The binder covers a surface of the bacterial ribonuclease P protein component where helices, strands and loops meet, and where arginines and lysines lie alongside exposed hydrophobic side chains. All structures and binding outcomes described here are computed predictions, not laboratory measurements.

Target sequence: MRGAFSFPRGERLLRRTEFVNVNRSGKHRHMRHFIAVSGKNELGITRLGVTASRKVGNAVRRNRAKRLIREFYRLHKACFPKGVDIVVIAKKGAGYLNYHEAEKELEKIVA

Starting binder, 65 residues: NQEEITKAMNEVWKIMEIIGVKHEALEEEVKRTGSETAKEMVEILDEMWDEYFEILIELSELNNQ

The two are predicted to dock like this:
Amino acid sequence: MRGAFSFPRGERLLRRTEFVNVNRSGKHRHMRHFIAVSGKNELGITRLGVTASRKVGNAVRRNRAKRLIREFYRLHKACFPKGVDIVVIAKKGAGYLNYHEAEKELEKIVA
Amino acid sequence: NQEEITKAMNEVWKIMEIIGVKHEALEEEVKRTGSETAKEMVEILDEMWDEYFEILIELSELNNQ
């Protein structure tokens, strides 16, 4: 069961070129404090990229916003679509959310 | 209008693709050589990427209205 709640390197989008490639076929979903962009991949698994707008704030706030997104992914991984690359972008205010507030918004990704 | 915003977003994505490719190549040069000049260029590309990324977010927000 441990693998069901992890975020291993093989499930991560780390490169800028991967971020751009997702946009080519990607669908944009807008939430109050987040944007999710998703596109099909050929890997059969979900990959997640996490980034934050500078308007989120300083490094502490941006890192907190990214942690909220990663925690949501880990806890809801089974509900994510397979064969899809997803980039989640934190917007202004995201670094001040608690997990429950972030979860309520991010549920749109898996709905 | 939404068509003009979408066109602008596509142009920003094209620019960001070029930046991303160049950034990746320069990162490889830094790994191979340790070049201080290449490190400085990577920092410039990081700044350019971030600037276009913020423009993209703004356009995406406008497109969502």

Two binder helices form the interface. The first lies against the target from Arg15 to Arg24, while the second also reaches target His30, the stretch from Thr51 to Lys55, Ile89 and Lys91. Each design mutates the baseline, meaning the best binder so far, and is compared with it. Mutated residues always belong to the binder.

## Design 1: Gly20 and Trp49

The predicted binding outcome for proline in place of Gly20 and glutamate in place of Trp49 is a large loss. In the baseline, Trp49 rests against target Arg16 and Val20, and Gly20 grazes target Arg16 and Thr17. The mutant cannot be placed reliably on the target. Proline may disrupt the first helix and glutamate removes an aromatic surface from the second, but their effects cannot be separated.

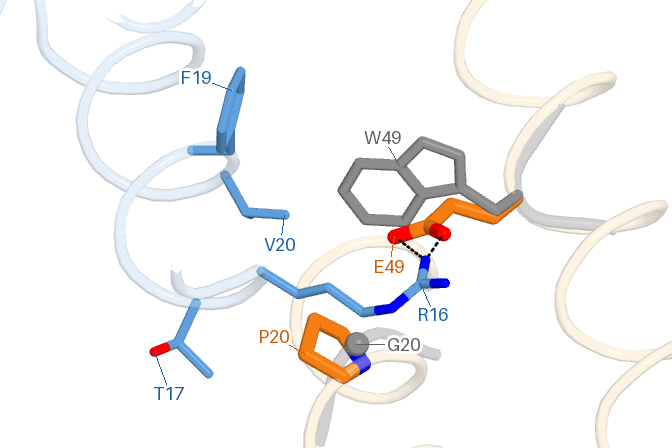
Glutamate in place of Trp49 and proline in place of Gly20, with old side chains gray, new ones orange, and target Arg16, Thr17, Phe19 and Val20 blue. Only one of the repeated predictions is pictured each time, with dashes for its possible hydrogen bonds; the text counts only contacts that most of the models share.

## Design 2: His23 and Glu58

Once arginine stands in place of both His23 and Glu58, the binder is predicted to hold the target more loosely. Position 23 exchanges a hydrogen bond to target Arg16 for a close approach of like charges, and position 58 loses its salt bridge to target Lys55. Added positive charge probably suits this basic surface poorly.

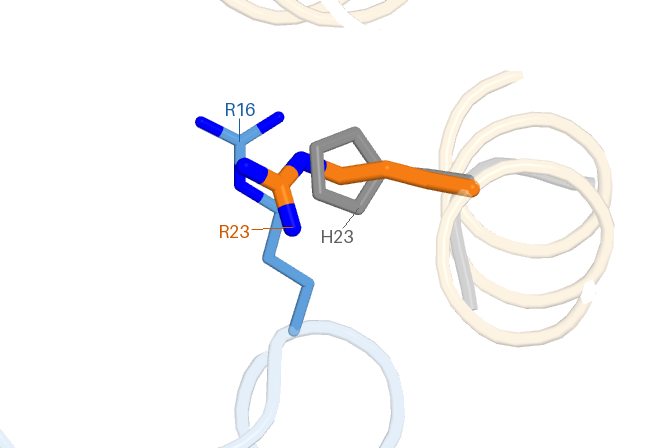
Arginine in place of His23, beside target Arg16.

## Design 3: Glu47 and Asn64

Aspartate in place of Glu47, with tryptophan in place of Asn64, is expected to weaken the complex. Position 47 gives up a marginal contact with target Arg54, while Trp64 keeps the contact with target His30 and adds Met31. These contacts do not explain the loss.

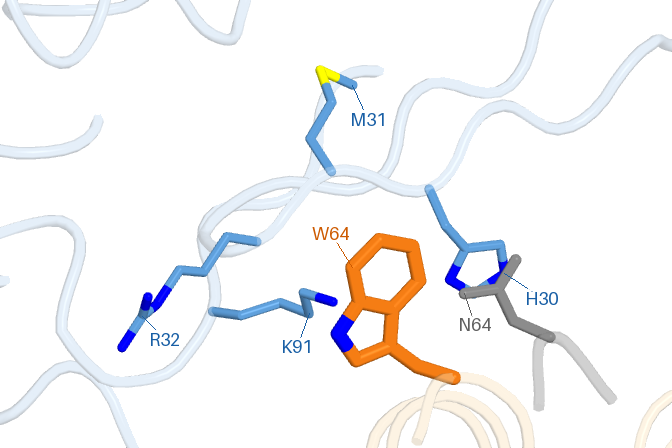
Tryptophan in place of Asn64, with target His30, Met31, Arg32 and Lys91.

## Design 4: Glu17 and His23

Phenylalanine in place of Glu17 and isoleucine in place of His23 can be regarded as a predicted upgrade to binding. Position 17 loses its salt bridge to target Arg24, but the ring now spreads over target Thr17 and Asn21 as well as Val20. Ile23 stays against target Arg16 without the histidine's hydrogen bond. Broader nonpolar contact along the first helix may outweigh the lost polar bonds, although neither mutation is tested alone. Both enter the baseline.

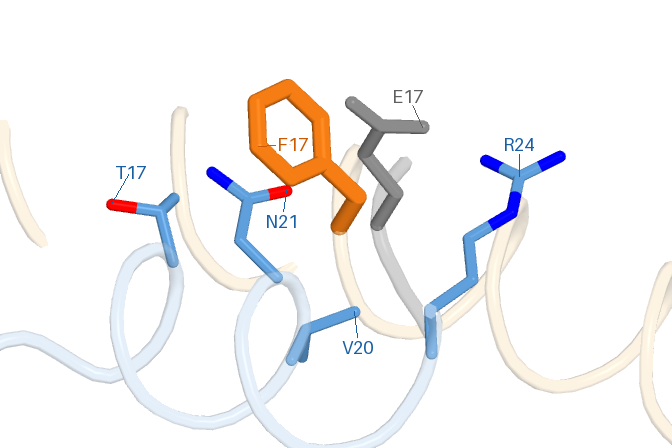
Phenylalanine in place of Glu17, with target Thr17, Val20, Asn21 and Arg24.

## Design 5: Glu54

With aspartate in place of Glu54, the modelled complex seems far more loosely bound. Glu54, on the second helix, hydrogen-bonds to target Ser53 and the backbone of target Arg54. Aspartate, one methylene shorter, loses both bonds and forms a salt bridge with that arginine, which appears to be poor compensation in this baseline.

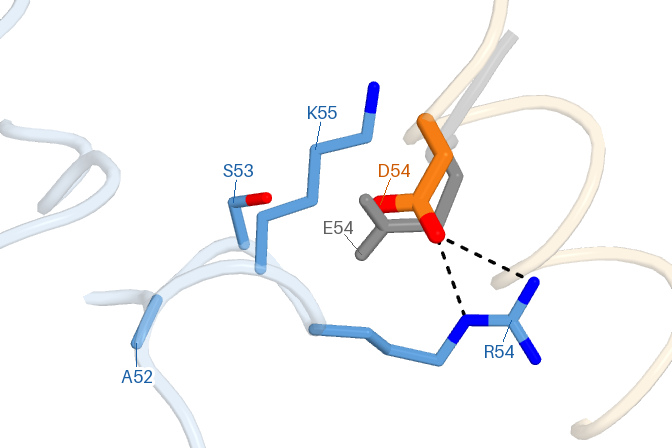
Aspartate in place of Glu54, with target Ala52, Ser53, Arg54 and Lys55.

## Design 6: Phe17 and Gly20

For glutamine in place of Phe17 and threonine in place of Gly20, the computed outcome is a large loss of binding. Gln17 only brushes the patch that the ring covers. Thr20 presses against target Arg16 and Thr17, while binder Glu24 loses its packing with target Arg15 and its bond to the target Arg16 backbone. The missing ring, crowding at position 20, or both may be responsible.

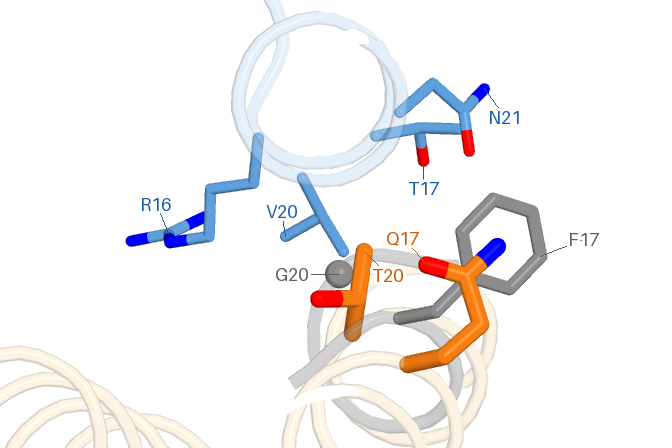
Glutamine in place of Phe17 and threonine in place of Gly20, with target Arg16, Thr17, Val20 and Asn21.

## Design 7: Trp13

Once glutamate is introduced in place of Trp13, predicted binding becomes much looser. Trp13 lies across target Val20, Asn23 and Arg24 and hydrogen-bonds to the asparagine. Glutamate gains a salt bridge to target Arg24, but the binder shifts, and its Phe17 loses contact with target Val20 and Asn21. The rearrangement plausibly costs more than the charge pair returns.

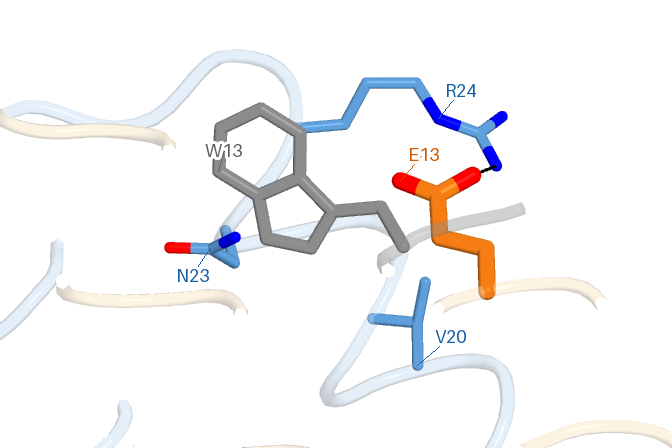
Glutamate in place of Trp13, with target Val20, Asn23 and Arg24.

## Design 8: Phe53 and Ser60

Leucine in place of both Phe53 and Ser60 is expected to strengthen the complex. Position 53 moves its contact from target Thr51 and Ile89 to target Phe19. Position 60 trades a hydrogen bond to target His30 for packing against the target's strands at His28 and Ile35. Together the leucines may fit the second helix better to these nonpolar surfaces, and both join the baseline.

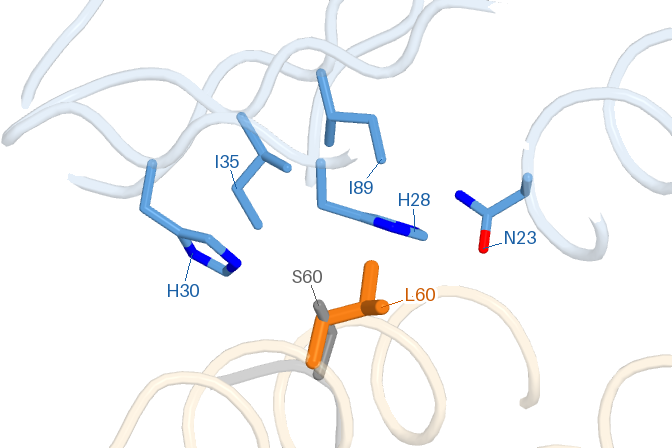
Leucine in place of Ser60, with target His28, His30 and Ile35.

## Design 9: Asp46

Glutamine in place of Asp46 can be read as neutral for predicted binding. The salt bridge to target Arg16 becomes a hydrogen bond, suggesting that a charge is dispensable here.

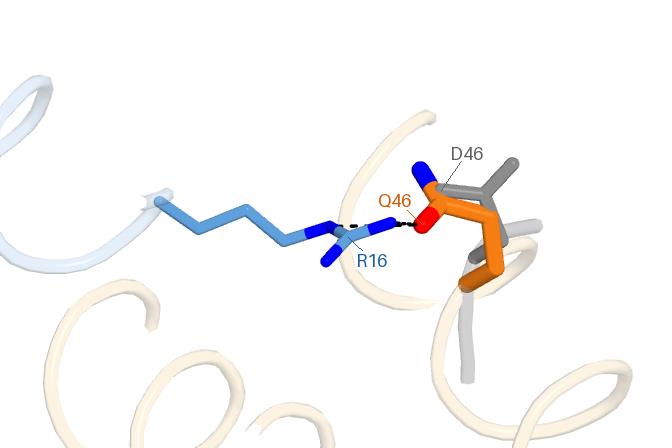
Glutamine in place of Asp46, beside target Arg16.

## Design 10: Trp13

With lysine in place of Trp13, the predicted complex seems more loosely bound. Lysine touches target Asn23 and bonds to its backbone, but lacks the tryptophan's contacts with target Val20 and Arg24. Its positive charge is probably also unwelcome near that arginine.

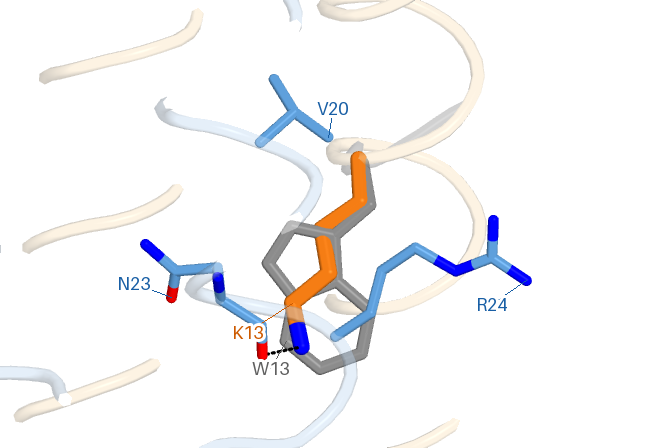
Lysine in place of Trp13, with target Val20, Asn23 and Arg24.

## Design 11: Asp50

The predicted outcome for glutamine in place of Asp50 is essentially unchanged binding. Contact with target Arg54 becomes marginal, while binder Phe17 regains a contact with target Asn21 lost in design 8. The aspartate appears to contribute little.

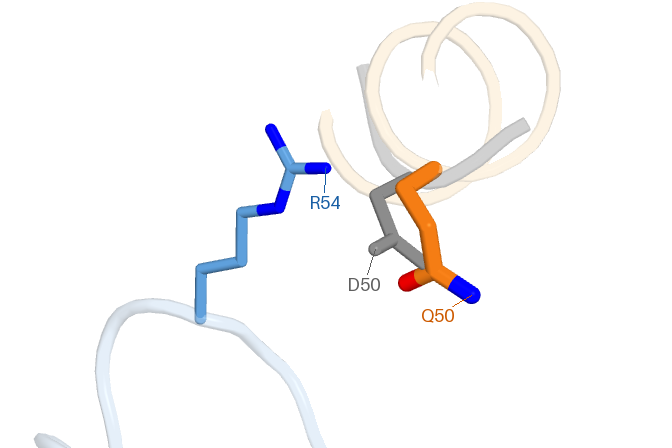
Glutamine in place of Asp50, beside target Arg54.

## Design 12: Ile23 and Trp49

Once it carries glutamate in place of Ile23 and glutamine in place of Trp49, the binder is predicted to bind far more loosely. Glu23 pairs with target Arg16, but binder Glu27 loses its own bridge to that residue. Gln49 scarcely reaches the same arginine, whereas Trp49 covers it along with target Phe19 and Val20. As in design 1, losing the indole is a likely cause, though it is not isolated.

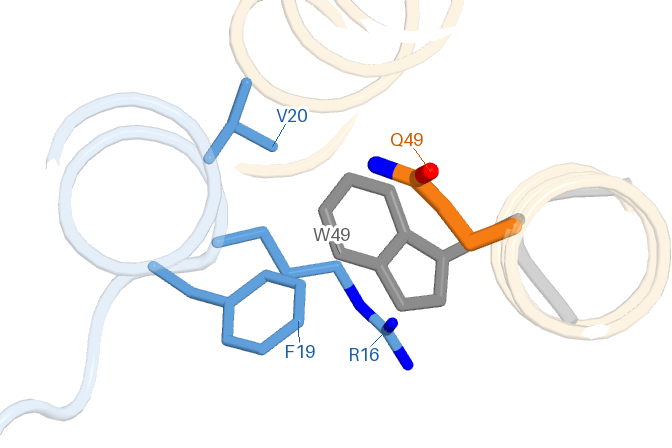
Glutamine in place of Trp49, with target Arg16, Phe19 and Val20.

## Design 13: Trp13

Glutamate in place of Trp13, on the present baseline, is expected to strengthen the complex. Glu13 keeps the hydrogen bond to target Asn23 and adds a salt bridge to target Arg24, giving up contact with Val20 on the same helix. The shift seen in design 7 does not recur. The two designs differ only by the binder's Leu53 and Leu60, which may steady it enough for the charge pair to pay off. Glu13 is carried forward.

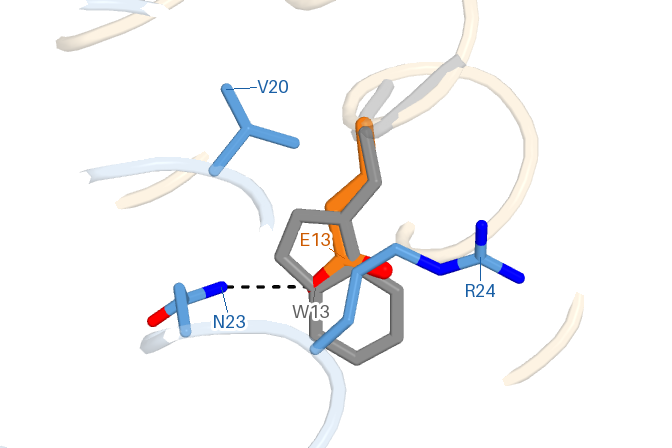
Glutamate in place of Trp13, with target Val20, Asn23 and Arg24.

## Design 14: Glu61

Aspartate in place of Glu61 amounts to a neutral mutation for computed binding. The shorter acid preserves the salt bridge to target Lys91 and adds a hydrogen bond to target His30. Either length seems adequate, and the baseline keeps Glu61.

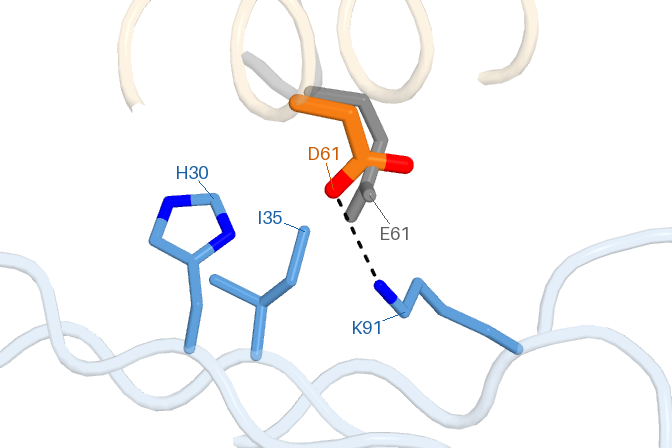
Aspartate in place of Glu61, with target His30, Ile35 and Lys91.

## Design 15: Glu58

With phenylalanine in place of Glu58, the modelled complex seems about as tightly bound. The salt bridge to target Lys55 disappears and the ring finds no lasting partner. That bridge thus looks dispensable, which points tentatively to binder Arg23 as the problem in design 2.

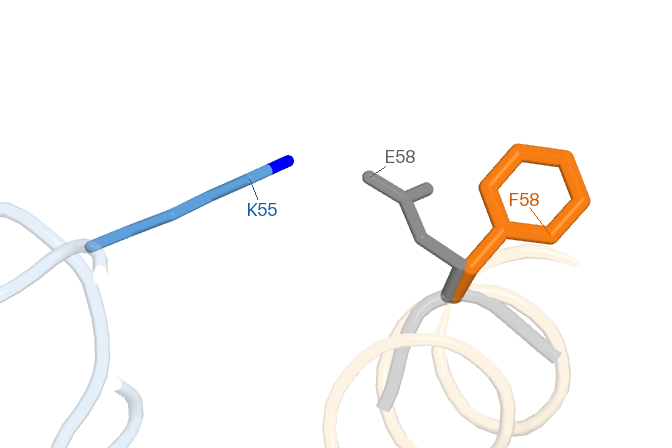
Phenylalanine in place of Glu58, with target Lys55.

## Design 16: Glu54 and Ile57

The predicted outcome for aspartate in place of Glu54 and tyrosine in place of Ile57 is a large loss of binding. Here Asp54 retains the hydrogen bonds to target Ser53 and the target Arg54 backbone. Tyr57, however, leaves the isoleucine's seat on target Ser53 and Ile89 for target Ile35 and Lys91. The ring may be too large for that seat, although the aspartate could also contribute.

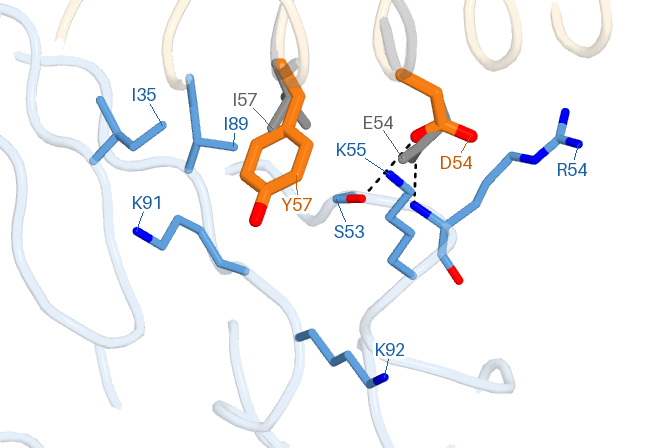
Aspartate in place of Glu54 and tyrosine in place of Ile57, with target Ile35, Ser53, Arg54, Ile89 and Lys91.

## Design 17: Asp50 and Ile57

Once it has serine in place of Asp50 and tryptophan in place of Ile57, the binder is expected to bind much more loosely. Ser50 hardly meets target Arg54, a change tolerated in design 11. Trp57 adds contacts with target Thr51 and Ala52, but binder Leu56 parts from target Phe19, and binder Leu60 from target Ile35. The bulky ring may prop the second helix away from the surface.

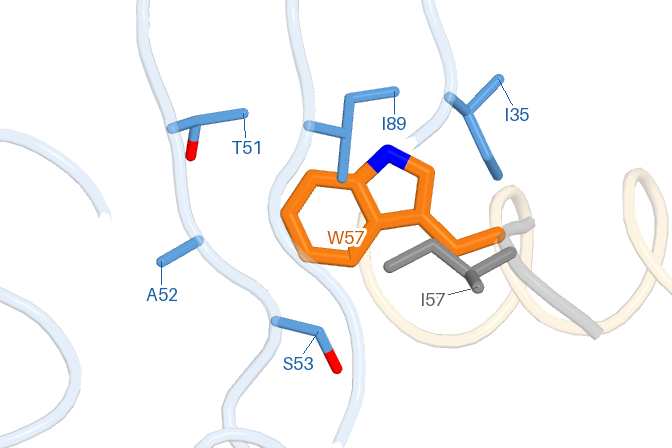
Tryptophan in place of Ile57, with target Ile35, Thr51, Ala52, Ser53 and Ile89.

## Design 18: Thr37 and Glu54

Glutamate in place of Thr37, with aspartate in place of Glu54, is expected to leave the strength of the complex about unchanged. Position 37 has no stable target contact in either form. Asp54 loses touch with target Arg54 but keeps the hydrogen bond to target Ser53, which may explain the contrast with design 5.

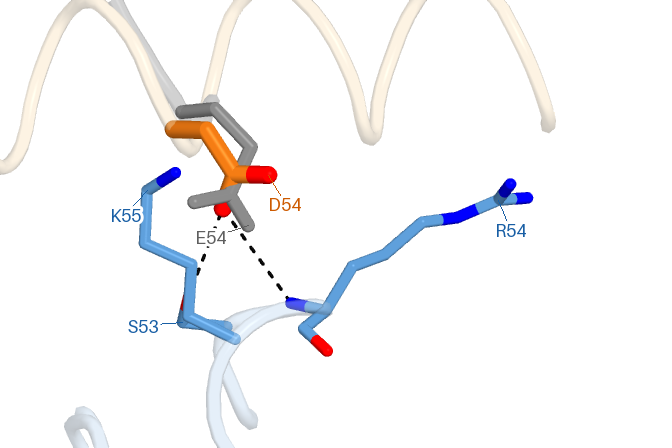
Aspartate in place of Glu54, with target Ser53, Arg54 and Lys55.

## Design 19: Asp46 and Glu54

Tyrosine in place of Asp46 and aspartate in place of Glu54 can be considered neutral for predicted binding. Tyr46 leans on target Arg16 instead of forming a salt bridge, and Asp54 maintains the bonds to target Ser53 and the target Arg54 backbone. Aspartate again seems tolerable on this baseline, making Tyr57 the likelier cause of the loss in design 16. Neither mutation is retained.

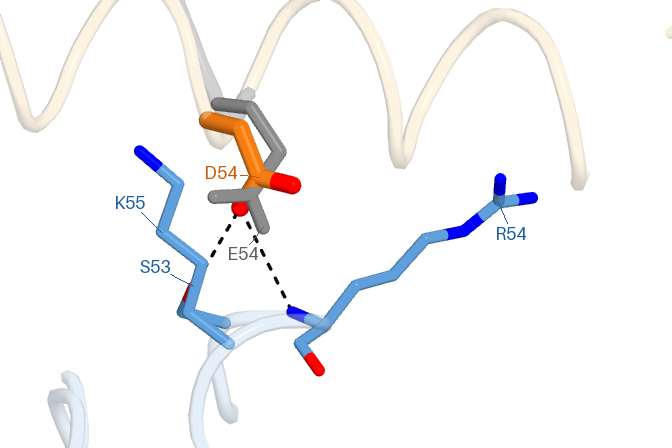
Aspartate in place of Glu54, beside target Ser53, Arg54 and Lys55.

## What the target favors

The best binder is design 13, predicted to bind far better than the start. It carries Glu13, Phe17, Ile23, Leu53 and Leu60.

Its sequence: NQEEITKAMNEVEKIMFIIGVKIEALEEEVKRTGSETAKEMVEILDEMWDEYLEILIELLELNNQ

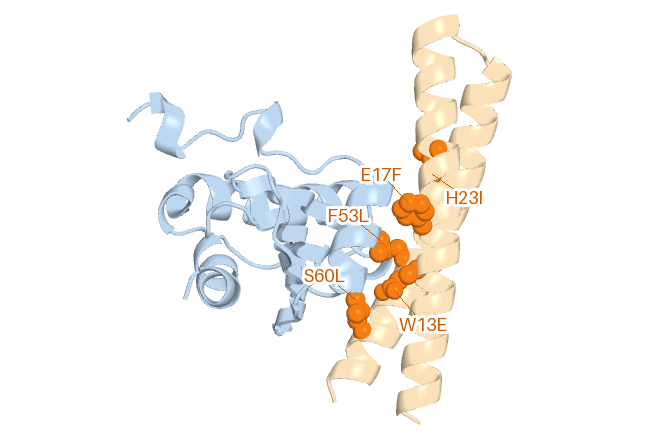
The whole final complex, with the target pale blue, the binder pale orange and side chains that differ from the start as orange spheres.

The predictions favor a hydrophobic center with carefully sized side chains. On the binder, this means aromatic Phe17 and Trp49 over target Val20, Ile23 against target Arg16, Leu53 on target Phe19, Ile57 on target Ile89, and Leu60 against target His28 and Ile35. This evidence comes from paired mutations, so individual contributions remain inferred.

Around that center, the predictions favor acids that also form hydrogen bonds. Binder position 54 does best when it reaches target Ser53, which glutamate does more reliably than aspartate. Binder Glu13 suits target Asn23 and Arg24, but helps only in the background containing Leu53 and Leu60. Binder positions 46, 50 and 58 are more permissive, and position 61 accepts either acid.

Designs are predicted to fare worse when they put positive charge at binder position 13 or 23, polar residues in place of Phe17 or Trp49, proline or threonine in place of Gly20, or a large aromatic ring in place of Ile57.